Antibody Fv mutants against an apoptosis inducing membrane protein from Pseudomonadota

Target sequence: MAKYITLDTANDGNVHINTDQILYAETASSTAGDIYLSNGTHKLTVTGTGLTSGFAENVNTALVTAAETSWTNAAVAVSKDGGLVFTSIAIGTV

Starting Fv, numbered sequentially along each chain: VH: QVQLQQSGDDLVKPGASVKLSCKASGYTFTNHSMDWIKQRPGQGLEWIGRILTLVGYAYYNEIFKGKATLTVDISSSTAYIQLSSLSSEDSAVYFCARRSSSGYALGYWGQGTSVTVSS VL: DIQMTQSPASLSASVGETVTITCRTSGDIDDELAWYQQKQGKSPQLLVYNANNLADGVPSRFSGSGSVTQYTLKISSLQPEDFGNYYCQHYYKLPLTFGGGTKVEIK

Backbone model:
């Protein structure tokens, strides 16, 4: 059963990412978080603010929660705990 | 506060292997990738690869595939590069580096480890 | 792969002069370009990121400019501590590549 994490972004709305497509989350800077995709060639870049406060941690927590959750909770929101703001998301190459 | 402390210089024989270390401190190791860069004496900089520390997945510059192997030990916050089948072309300083908190450029560098392959 | 062509390979200048180093890329890198300074026997140090932003603690006599495929590092009022090697580098996509370097010698 497919599981998703969601990112609530100001410009792109609530974006769903299939957990099977996520390889690694990196806190790239205070304004950028990278989600490396399992194809090895692409990443999603989340633009925002305060991301050094826990972007990678909050994505990883959502992934663990999604893996442990029953089928009735197929989508898990990535927390903004620590004062994170998600503004937009874009696909790019690694 | 971010510090990358690299292992000491090595003198090695042709055909051998060497494993260099880069110990990170001052940040959460698994939240950031680590890059490795080669510099031959009197020459420029070459990117070797990037390791995604939490998962141990590495991207390599094509010219270093088969030569370099990137690994990590999460428990010690240490990244490694292993160089195999050493030849004189492998004599160089090897740097570990992490991307800056301000952007994607490499803002934090280890002091470098010099590898000398004796003839 | 994106190739980086840096010029000149070396230059000599007197203290107080202004020097310019150019980096040309084989494709558009969306201003994802850094400049590094490396003094003899030391690690590279980041000077400029995103083509025109000074890294923390870098003197204002350094400036970066350019776009698309042509980028420039300018050093105004050259000081004795500015001698060494300078490298451009893109981070638009993997593999990361560096320019060939520019050796700056002070007369």
């Amino acid at each position: 059963m497919a599981k998703y994490i969601t990112l609530d972004t100001a410009n792109d709305g609530n974006v769903h990412i299939n957990t099977d497509q996520i390889l690694y989350a990196e806190t790239a800077s205070s304004t950028a978080g990278d989600i490396y995709l399992s194809n090895g060639t692409h990443k999603l870049t989340v633009t925002g603010t305060g991301l050094t406060s826990g972007f990678a941690e909050n994505v990883n927590t959502a992934l663990v929660t999604a893996a442990e959750t029953s089928w009735t909770n197929a989508a898990v929101a990535v927390s903004k705990d620590g004062g994170l703001v998600f503004t937009s998301i874009a696909i790019g190459t690694v | 506060q971010v510090q990358l402390q690299q292992s000491g210089d090595d003198l090695v024989k042709p055909g051998a292997s060497v494993k260099l270390s880069c110990k990170a401190s001052g940040y959460t190791f698994t939240n950031h990738s680590m890059d490795w860069i080669k510099q031959r004496p009197g020459q420029g900089l070459e990117w070797i690869g990037r390791i995604l520390t939490l998962v141990g997945y590495a991207y390599y510059n094509e010219i270093f595939k088969g030569k370099a192997t990137l690994t990590v030990d999460i428990s010690s916050s240490t990244a490694y590069i292993q160089l195999s089948s050493l030849s004189s072309e492998d004599s160089a300083v090897y740097f570990c580096a992490r991307r800056s908190s301000s952007g994607y450029a490499l803002g934090y560098w280890g002091q470098g480890t010099s590898v000398t392959v004796s003839s | 792969d994106i190739q980086m062509t840096q010029s000149p390979a070396s230059l000599s200048a007197s203290v107080g002069e202004t020097v310019t180093i150019t980096c040309r890329t084989s494709g558009d890198i969306d201003d994802e370009l850094a400049w590094y300074q490396q003094k003899q026997g030391k690690s590279p140090q980041l000077l400029v990121y995103n083509a025109n932003n000074l890294a923390d603690g870098v003197p204002s006599r350094f400036s970066g400019s350019g776009s698309v495929t042509q980028y420039t590092l300018k050093i105004s009022s050259l000081q004795p501590e500015d001698f060494g090697n300078y490298y451009c580098q893109h981070y638009y996509k993997l593999p990361l590549t560096f320019g060939g370097g520019t050796k700056v010698e002070i007369k």

All structures and effects here were predicted by computer, and none was confirmed by experiment.

Heavy R50L, in CDR-H2, was predicted to weaken binding greatly relative to the starting design. The arginine had only grazed target Y36, yet the leucine mutant could not be placed reliably on the target. So slight a contact did not explain the loss.

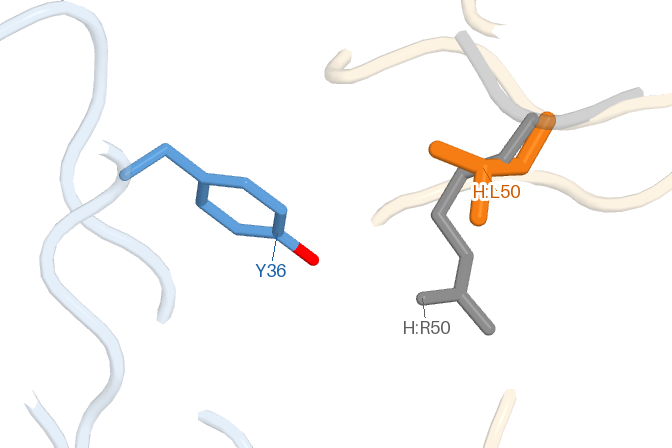
Heavy R50L overlaid on the earlier pose near target Y36, with the old side chain gray, the new one orange and target residues blue. Each close-up shows one of several predicted models, with close polar atoms joined by dashes; the text follows the consensus of the predictions, so the two can differ.

For heavy Y59W, also in CDR-H2, the predicted effect was strongly negative. The tyrosine had rested against target Y36, G40 and V94 and hydrogen-bonded to the G40 backbone. Tryptophan, which is bulkier and lacks the hydroxyl, gave no dependable model of the complex.

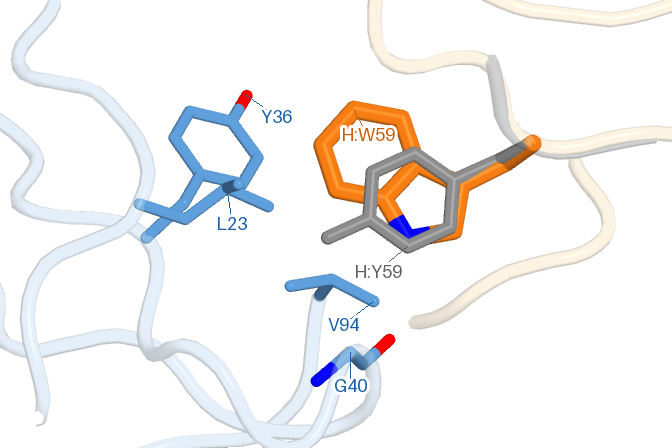
Heavy Y59W overlaid on the earlier pose, with target L23, Y36, G40 and V94.

Heavy Y59F was expected to reduce affinity. Phenylalanine kept the ring contacts but lost the bond to target G40, suggesting that the hydroxyl helped anchor the loop. Elsewhere, heavy H32 lost its packing against target T27, and heavy S101 its backbone bond with target S30.

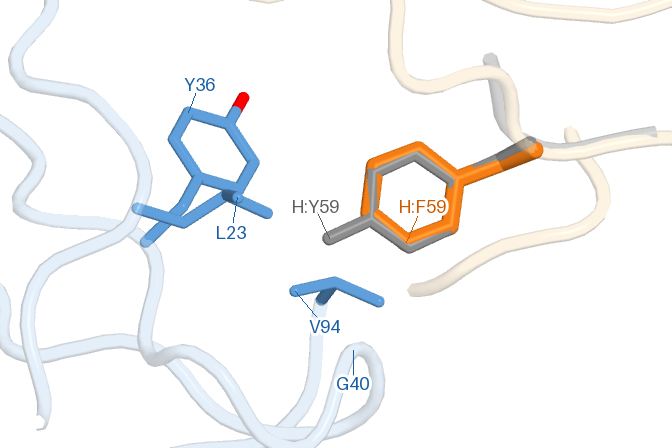
Heavy Y59F with target L23, Y36, G40 and V94.

The double mutant heavy L52Y/Y59M was predicted to impair binding severely. Heavy L52, in CDR-H2, had nestled against target L23, Y24 and Y36, a hydrophobic patch well suited to leucine. The mutant enlarged that side chain and removed the ring and hydroxyl at heavy 59. Its placement was uncertain, and neither mutation could be blamed individually.

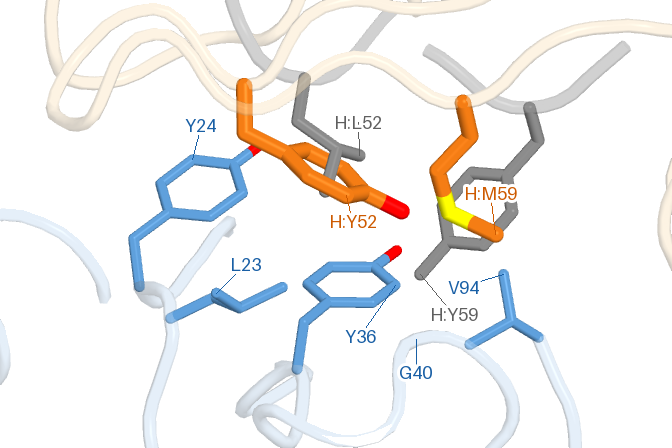
Heavy L52Y/Y59M with target L23, Y24, Y36, G40 and V94.

Heavy A105G, in CDR-H3, was predicted to strengthen binding and became the running best. Neither residue made lasting contact with the target, so the gain was presumably indirect, perhaps because glycine let the loop settle more easily.

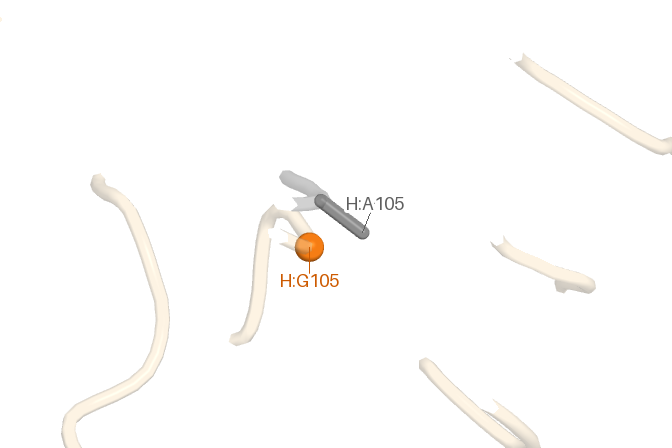
Heavy A105G, with no target residue close enough to be drawn.

With heavy T28S/R99T, affinity was expected to fall sharply below that of the running best. Heavy T28, in CDR-H1, had merely brushed target E57, whereas heavy R99, in CDR-H3, had formed salt bridges with target E26 and D34. No reliable complex emerged. Losing the positive charge was the likelier cause, although the pair did not isolate it.

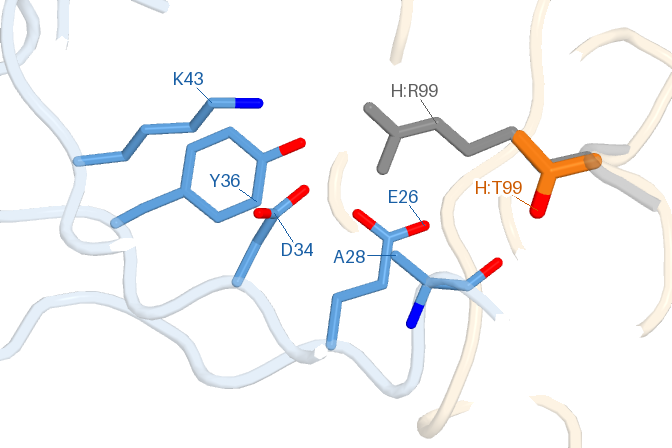
Heavy R99T overlaid on the earlier pose, with target E26, A28, D34, Y36 and K43.

Heavy S101D/light A55M had a positive predicted effect, and both mutations joined the running best. In CDR-H3, aspartate kept the serine's backbone hydrogen bond with target S30 and added contact with target T52, in a helix. Light 55, in CDR-L2, had no steady contact before or after. The new contact offered a plausible explanation, but the credit could not be divided between the mutations.

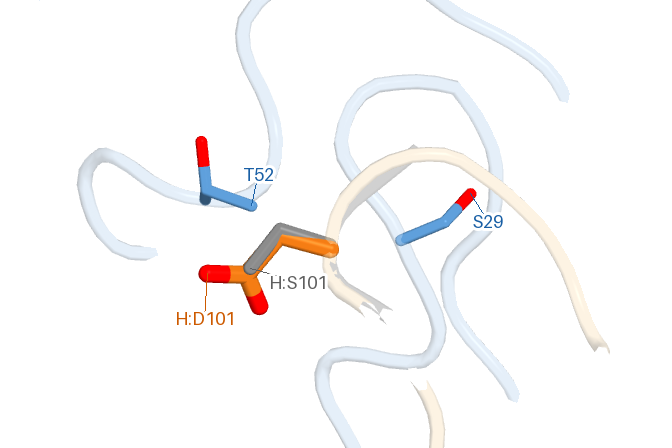
Heavy S101D with target S29 and T52.

Heavy S33A, in CDR-H1, left predicted binding about the same and was not kept. Alanine lost the side-chain hydrogen bond to target E26 but preserved the backbone bonds to target Y24 and E26. The serine hydroxyl therefore appeared dispensable.

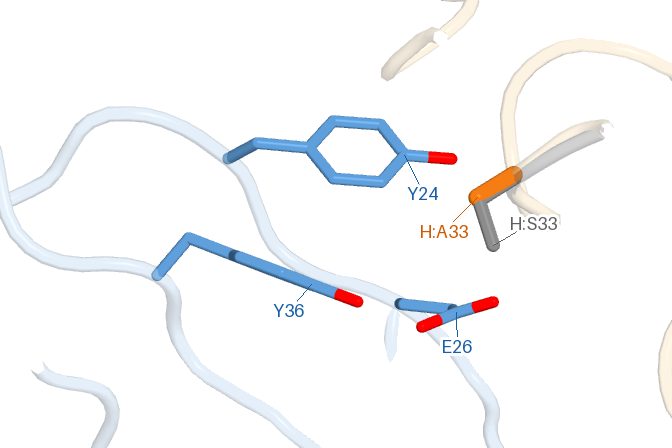
Heavy S33A with target Y24, E26 and Y36.

Heavy Y104G, in CDR-H3, was expected to enhance affinity and was added to the running best. The tyrosine had lain against target A28 and A32, while glycine made no steady contact, and heavy S33 also lost its backbone bond to target Y24. These losses did not explain the gain, though the loop may have fitted better without the bulky ring.

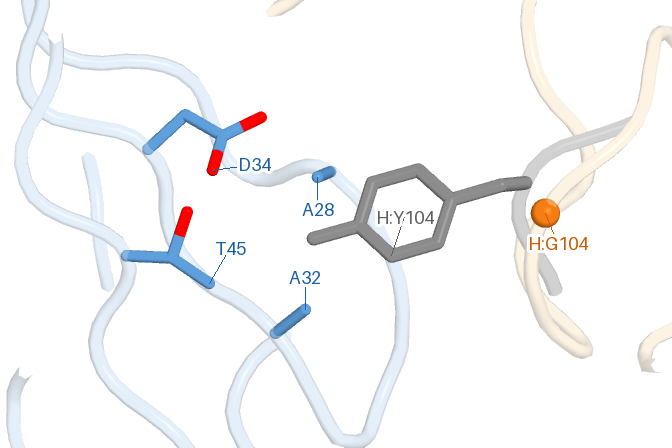
Heavy Y104G with target A28, A32, D34 and T45.

Heavy D101G was predicted to weaken binding substantially. The backbone bond with target S30 survived, and heavy S33 regained its bond to target Y24, but the contact with target T52 disappeared. The aspartate side chain seemed to matter, through that contact or by restraining an already glycine-rich loop.

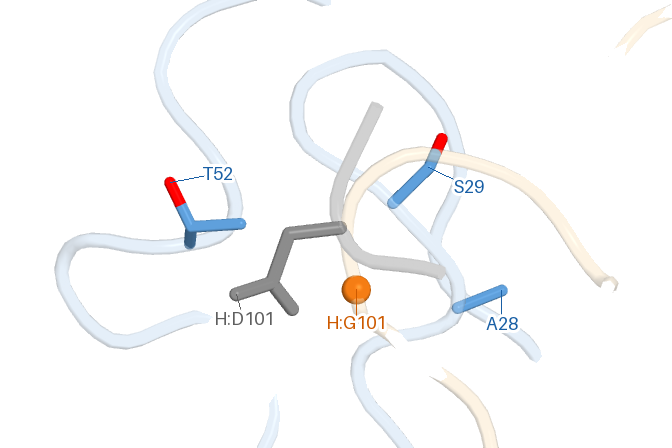
Heavy D101G with target A28, S29 and T52.

The predicted effect of heavy S33H was strongly negative. Serine had bonded to target E26 through both backbone and side chain, and the histidine mutant had no trustworthy bound arrangement. Since alanine had been tolerated, the ring was probably too large for a position so close to the target strand.

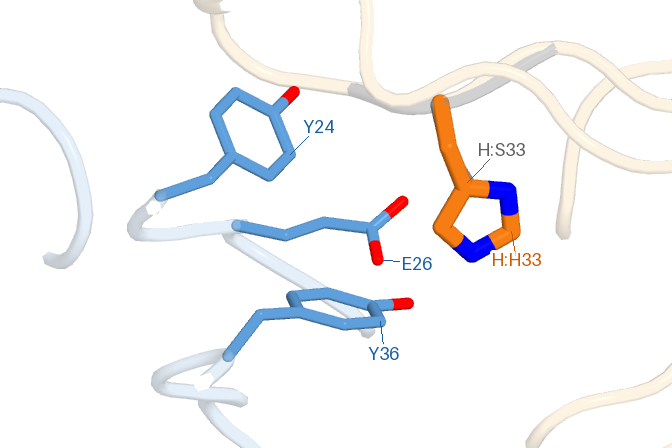
Heavy S33H overlaid on the earlier pose, with target Y24, E26 and Y36.

Heavy L52Y/Y59F was expected to reduce affinity greatly. With the leucine against target L23, Y24 and Y36 replaced, and the hydroxyl that reached target G40 removed, the complex could not be modelled with confidence. Heavy Y59F alone had cost less in an earlier background, hinting that tyrosine crowded heavy 52, although that mutation was never tried by itself.

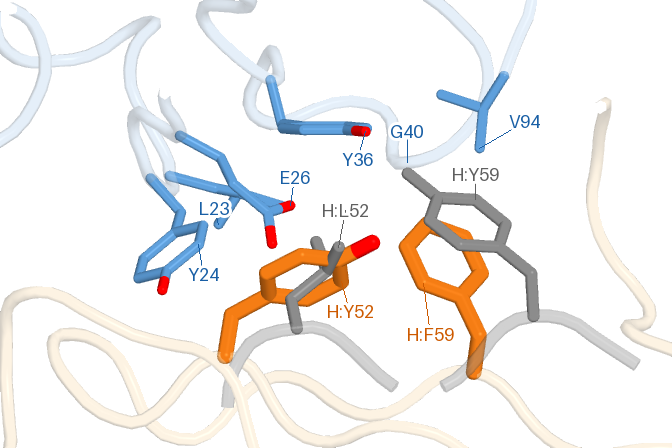
Heavy L52Y/Y59F with target L23, Y24, E26, Y36, G40 and V94.

A large predicted impairment of binding followed heavy L54D, in CDR-H2. Leucine had leaned on target Y24, and the aspartate mutant found no convincing position on the target. A charged carboxylate is costly to shield from water and was probably a poor partner for that aromatic ring.

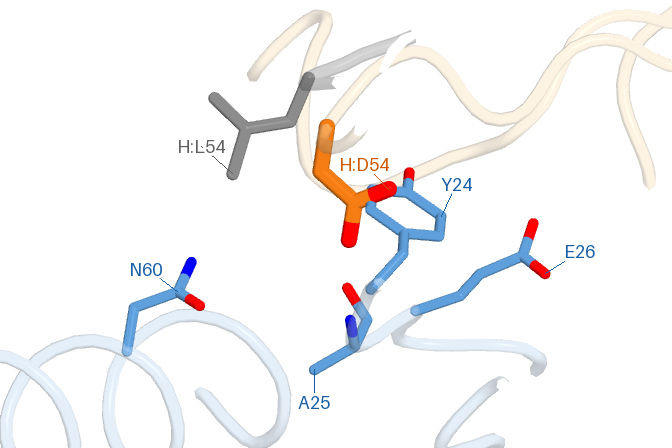
Heavy L54D overlaid on the earlier pose, with target Y24, A25, E26 and N60.

Heavy D101Q was predicted to impair binding markedly. Glutamine still touched target T52 but traded the backbone bond with target S30 for a bond to the target T27 backbone. Heavy N31 and H32 lost their own bonds to T27, and heavy N31 left target A56. The longer side chain apparently disturbed CDR-H1, and contacts gained by heavy S33, Y57 and R99 did not compensate.

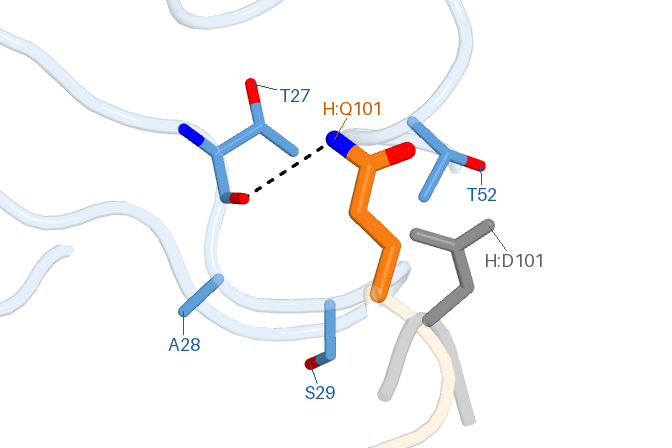
Heavy D101Q with target T27, A28, S29 and T52.

For heavy R99Q, the expected reduction in affinity was large. Arginine had paired with target E26 and D34 and touched target A28, while neutral glutamine offered only a hydrogen bond to E26. This acidic patch appeared to call for a positive charge, despite the nearby target K43.

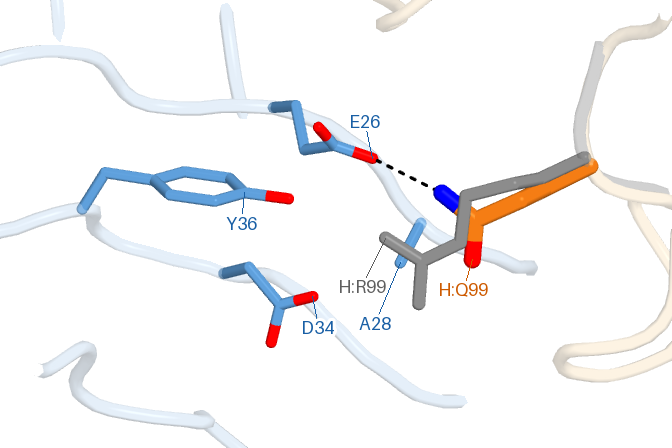
Heavy R99Q with target E26, A28, D34 and Y36.

Heavy D101Y had a negative predicted effect. The ring lay against target T27, S29 and T52, and heavy R99 gained a bond to target Y36. However, the backbone bond with target S30 was lost, as were the bonds from heavy N31 and H32 to target T27. As with glutamine, reaching T27 from this position seemed to come at the expense of CDR-H1.

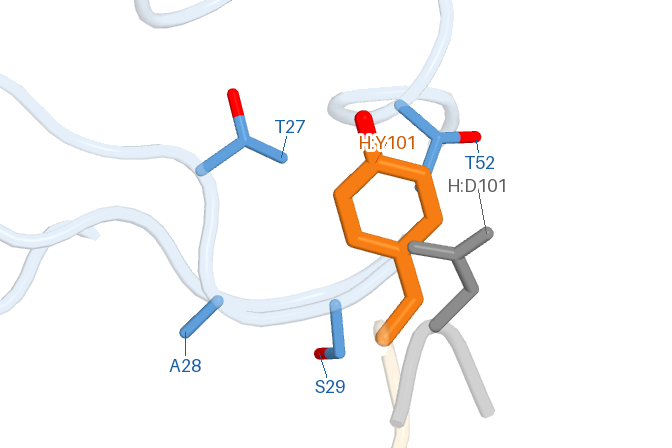
Heavy D101Y with target T27, A28, S29 and T52.

Heavy N31R/Y59L was predicted to weaken binding severely. Heavy N31, in CDR-H1, had paired backbones with target T27, touched target A56 and hydrogen-bonded to target E57. Arginine might in principle have suited that glutamate, but leucine at heavy 59 could not supply the bond to target G40. The mutant's placement was unreliable, leaving each mutation's share unknown.

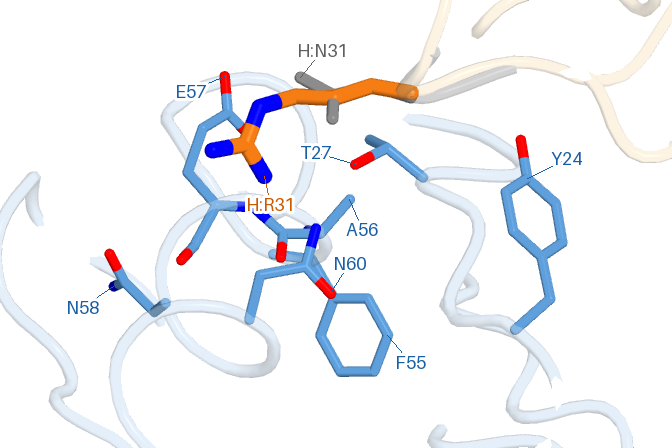
Heavy N31R overlaid on the earlier pose, with target Y24, T27, F55, A56, E57, N58 and N60.

Heavy S102H, in CDR-H3, was expected to reduce affinity. Serine had lightly touched target S29 and S30, and histidine skimmed only S29. These faint contacts explained little, though the larger residue may have suited the loop less well.

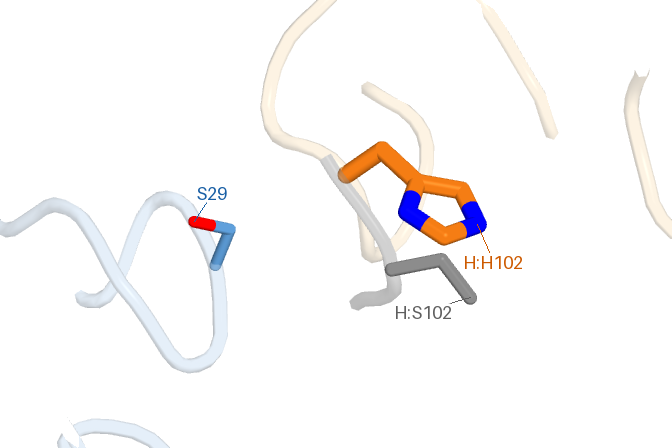
Heavy S102H with target S29.

The best design overall carried heavy S101D/Y104G/A105G and light A55M. Its interface was modelled with confidence, and it was predicted to bind far more strongly than the starting design.

Final Fv: VH: QVQLQQSGDDLVKPGASVKLSCKASGYTFTNHSMDWIKQRPGQGLEWIGRILTLVGYAYYNEIFKGKATLTVDISSSTAYIQLSSLSSEDSAVYFCARRSDSGGGLGYWGQGTSVTVSS VL: DIQMTQSPASLSASVGETVTITCRTSGDIDDELAWYQQKQGKSPQLLVYNANNLMDGVPSRFSGSGSVTQYTLKISSLQPEDFGNYYCQHYYKLPLTFGGGTKVEIK

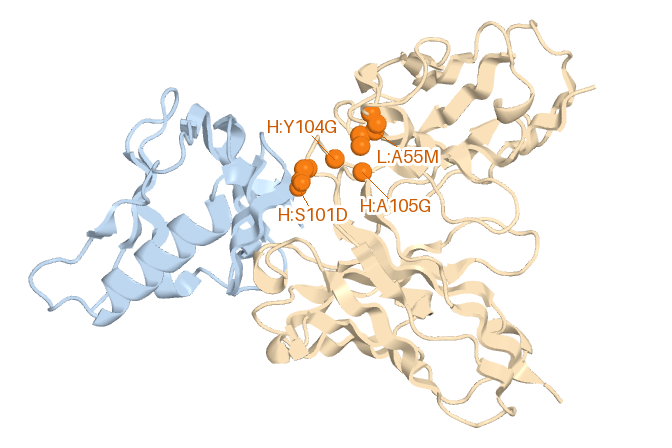
The whole final complex, with the target pale blue, the binder pale orange and the side chains that differ from the start as orange spheres.

The predictions favored a binder that held the target's L23–A28 strand mainly through the heavy chain. Heavy T30 to S33 supplied backbone hydrogen bonds to target Y24, E26 and T27, and heavy 33 needed to stay small, as serine or alanine. Around target L23, Y24 and Y36, the favored designs kept leucines at heavy 52 and 54, tyrosine at heavy 59 with its hydroxyl reaching target G40, and arginine at heavy 50, which bonded to Y36 in the final model. Light L94 added a backbone pairing with target V94.

In CDR-H3, the predictions favored arginine at heavy 99 for target E26 and D34, aspartate at heavy 101 beside target S30 and T52, serine over histidine at heavy 102, and glycines at heavy 104 and 105. The changes to avoid were neutralizing heavy 99, placing aspartate against target Y24, replacing heavy R50 or Y59, adding bulk at heavy 33 and possibly 52, and either removing or enlarging the side chain at heavy 101.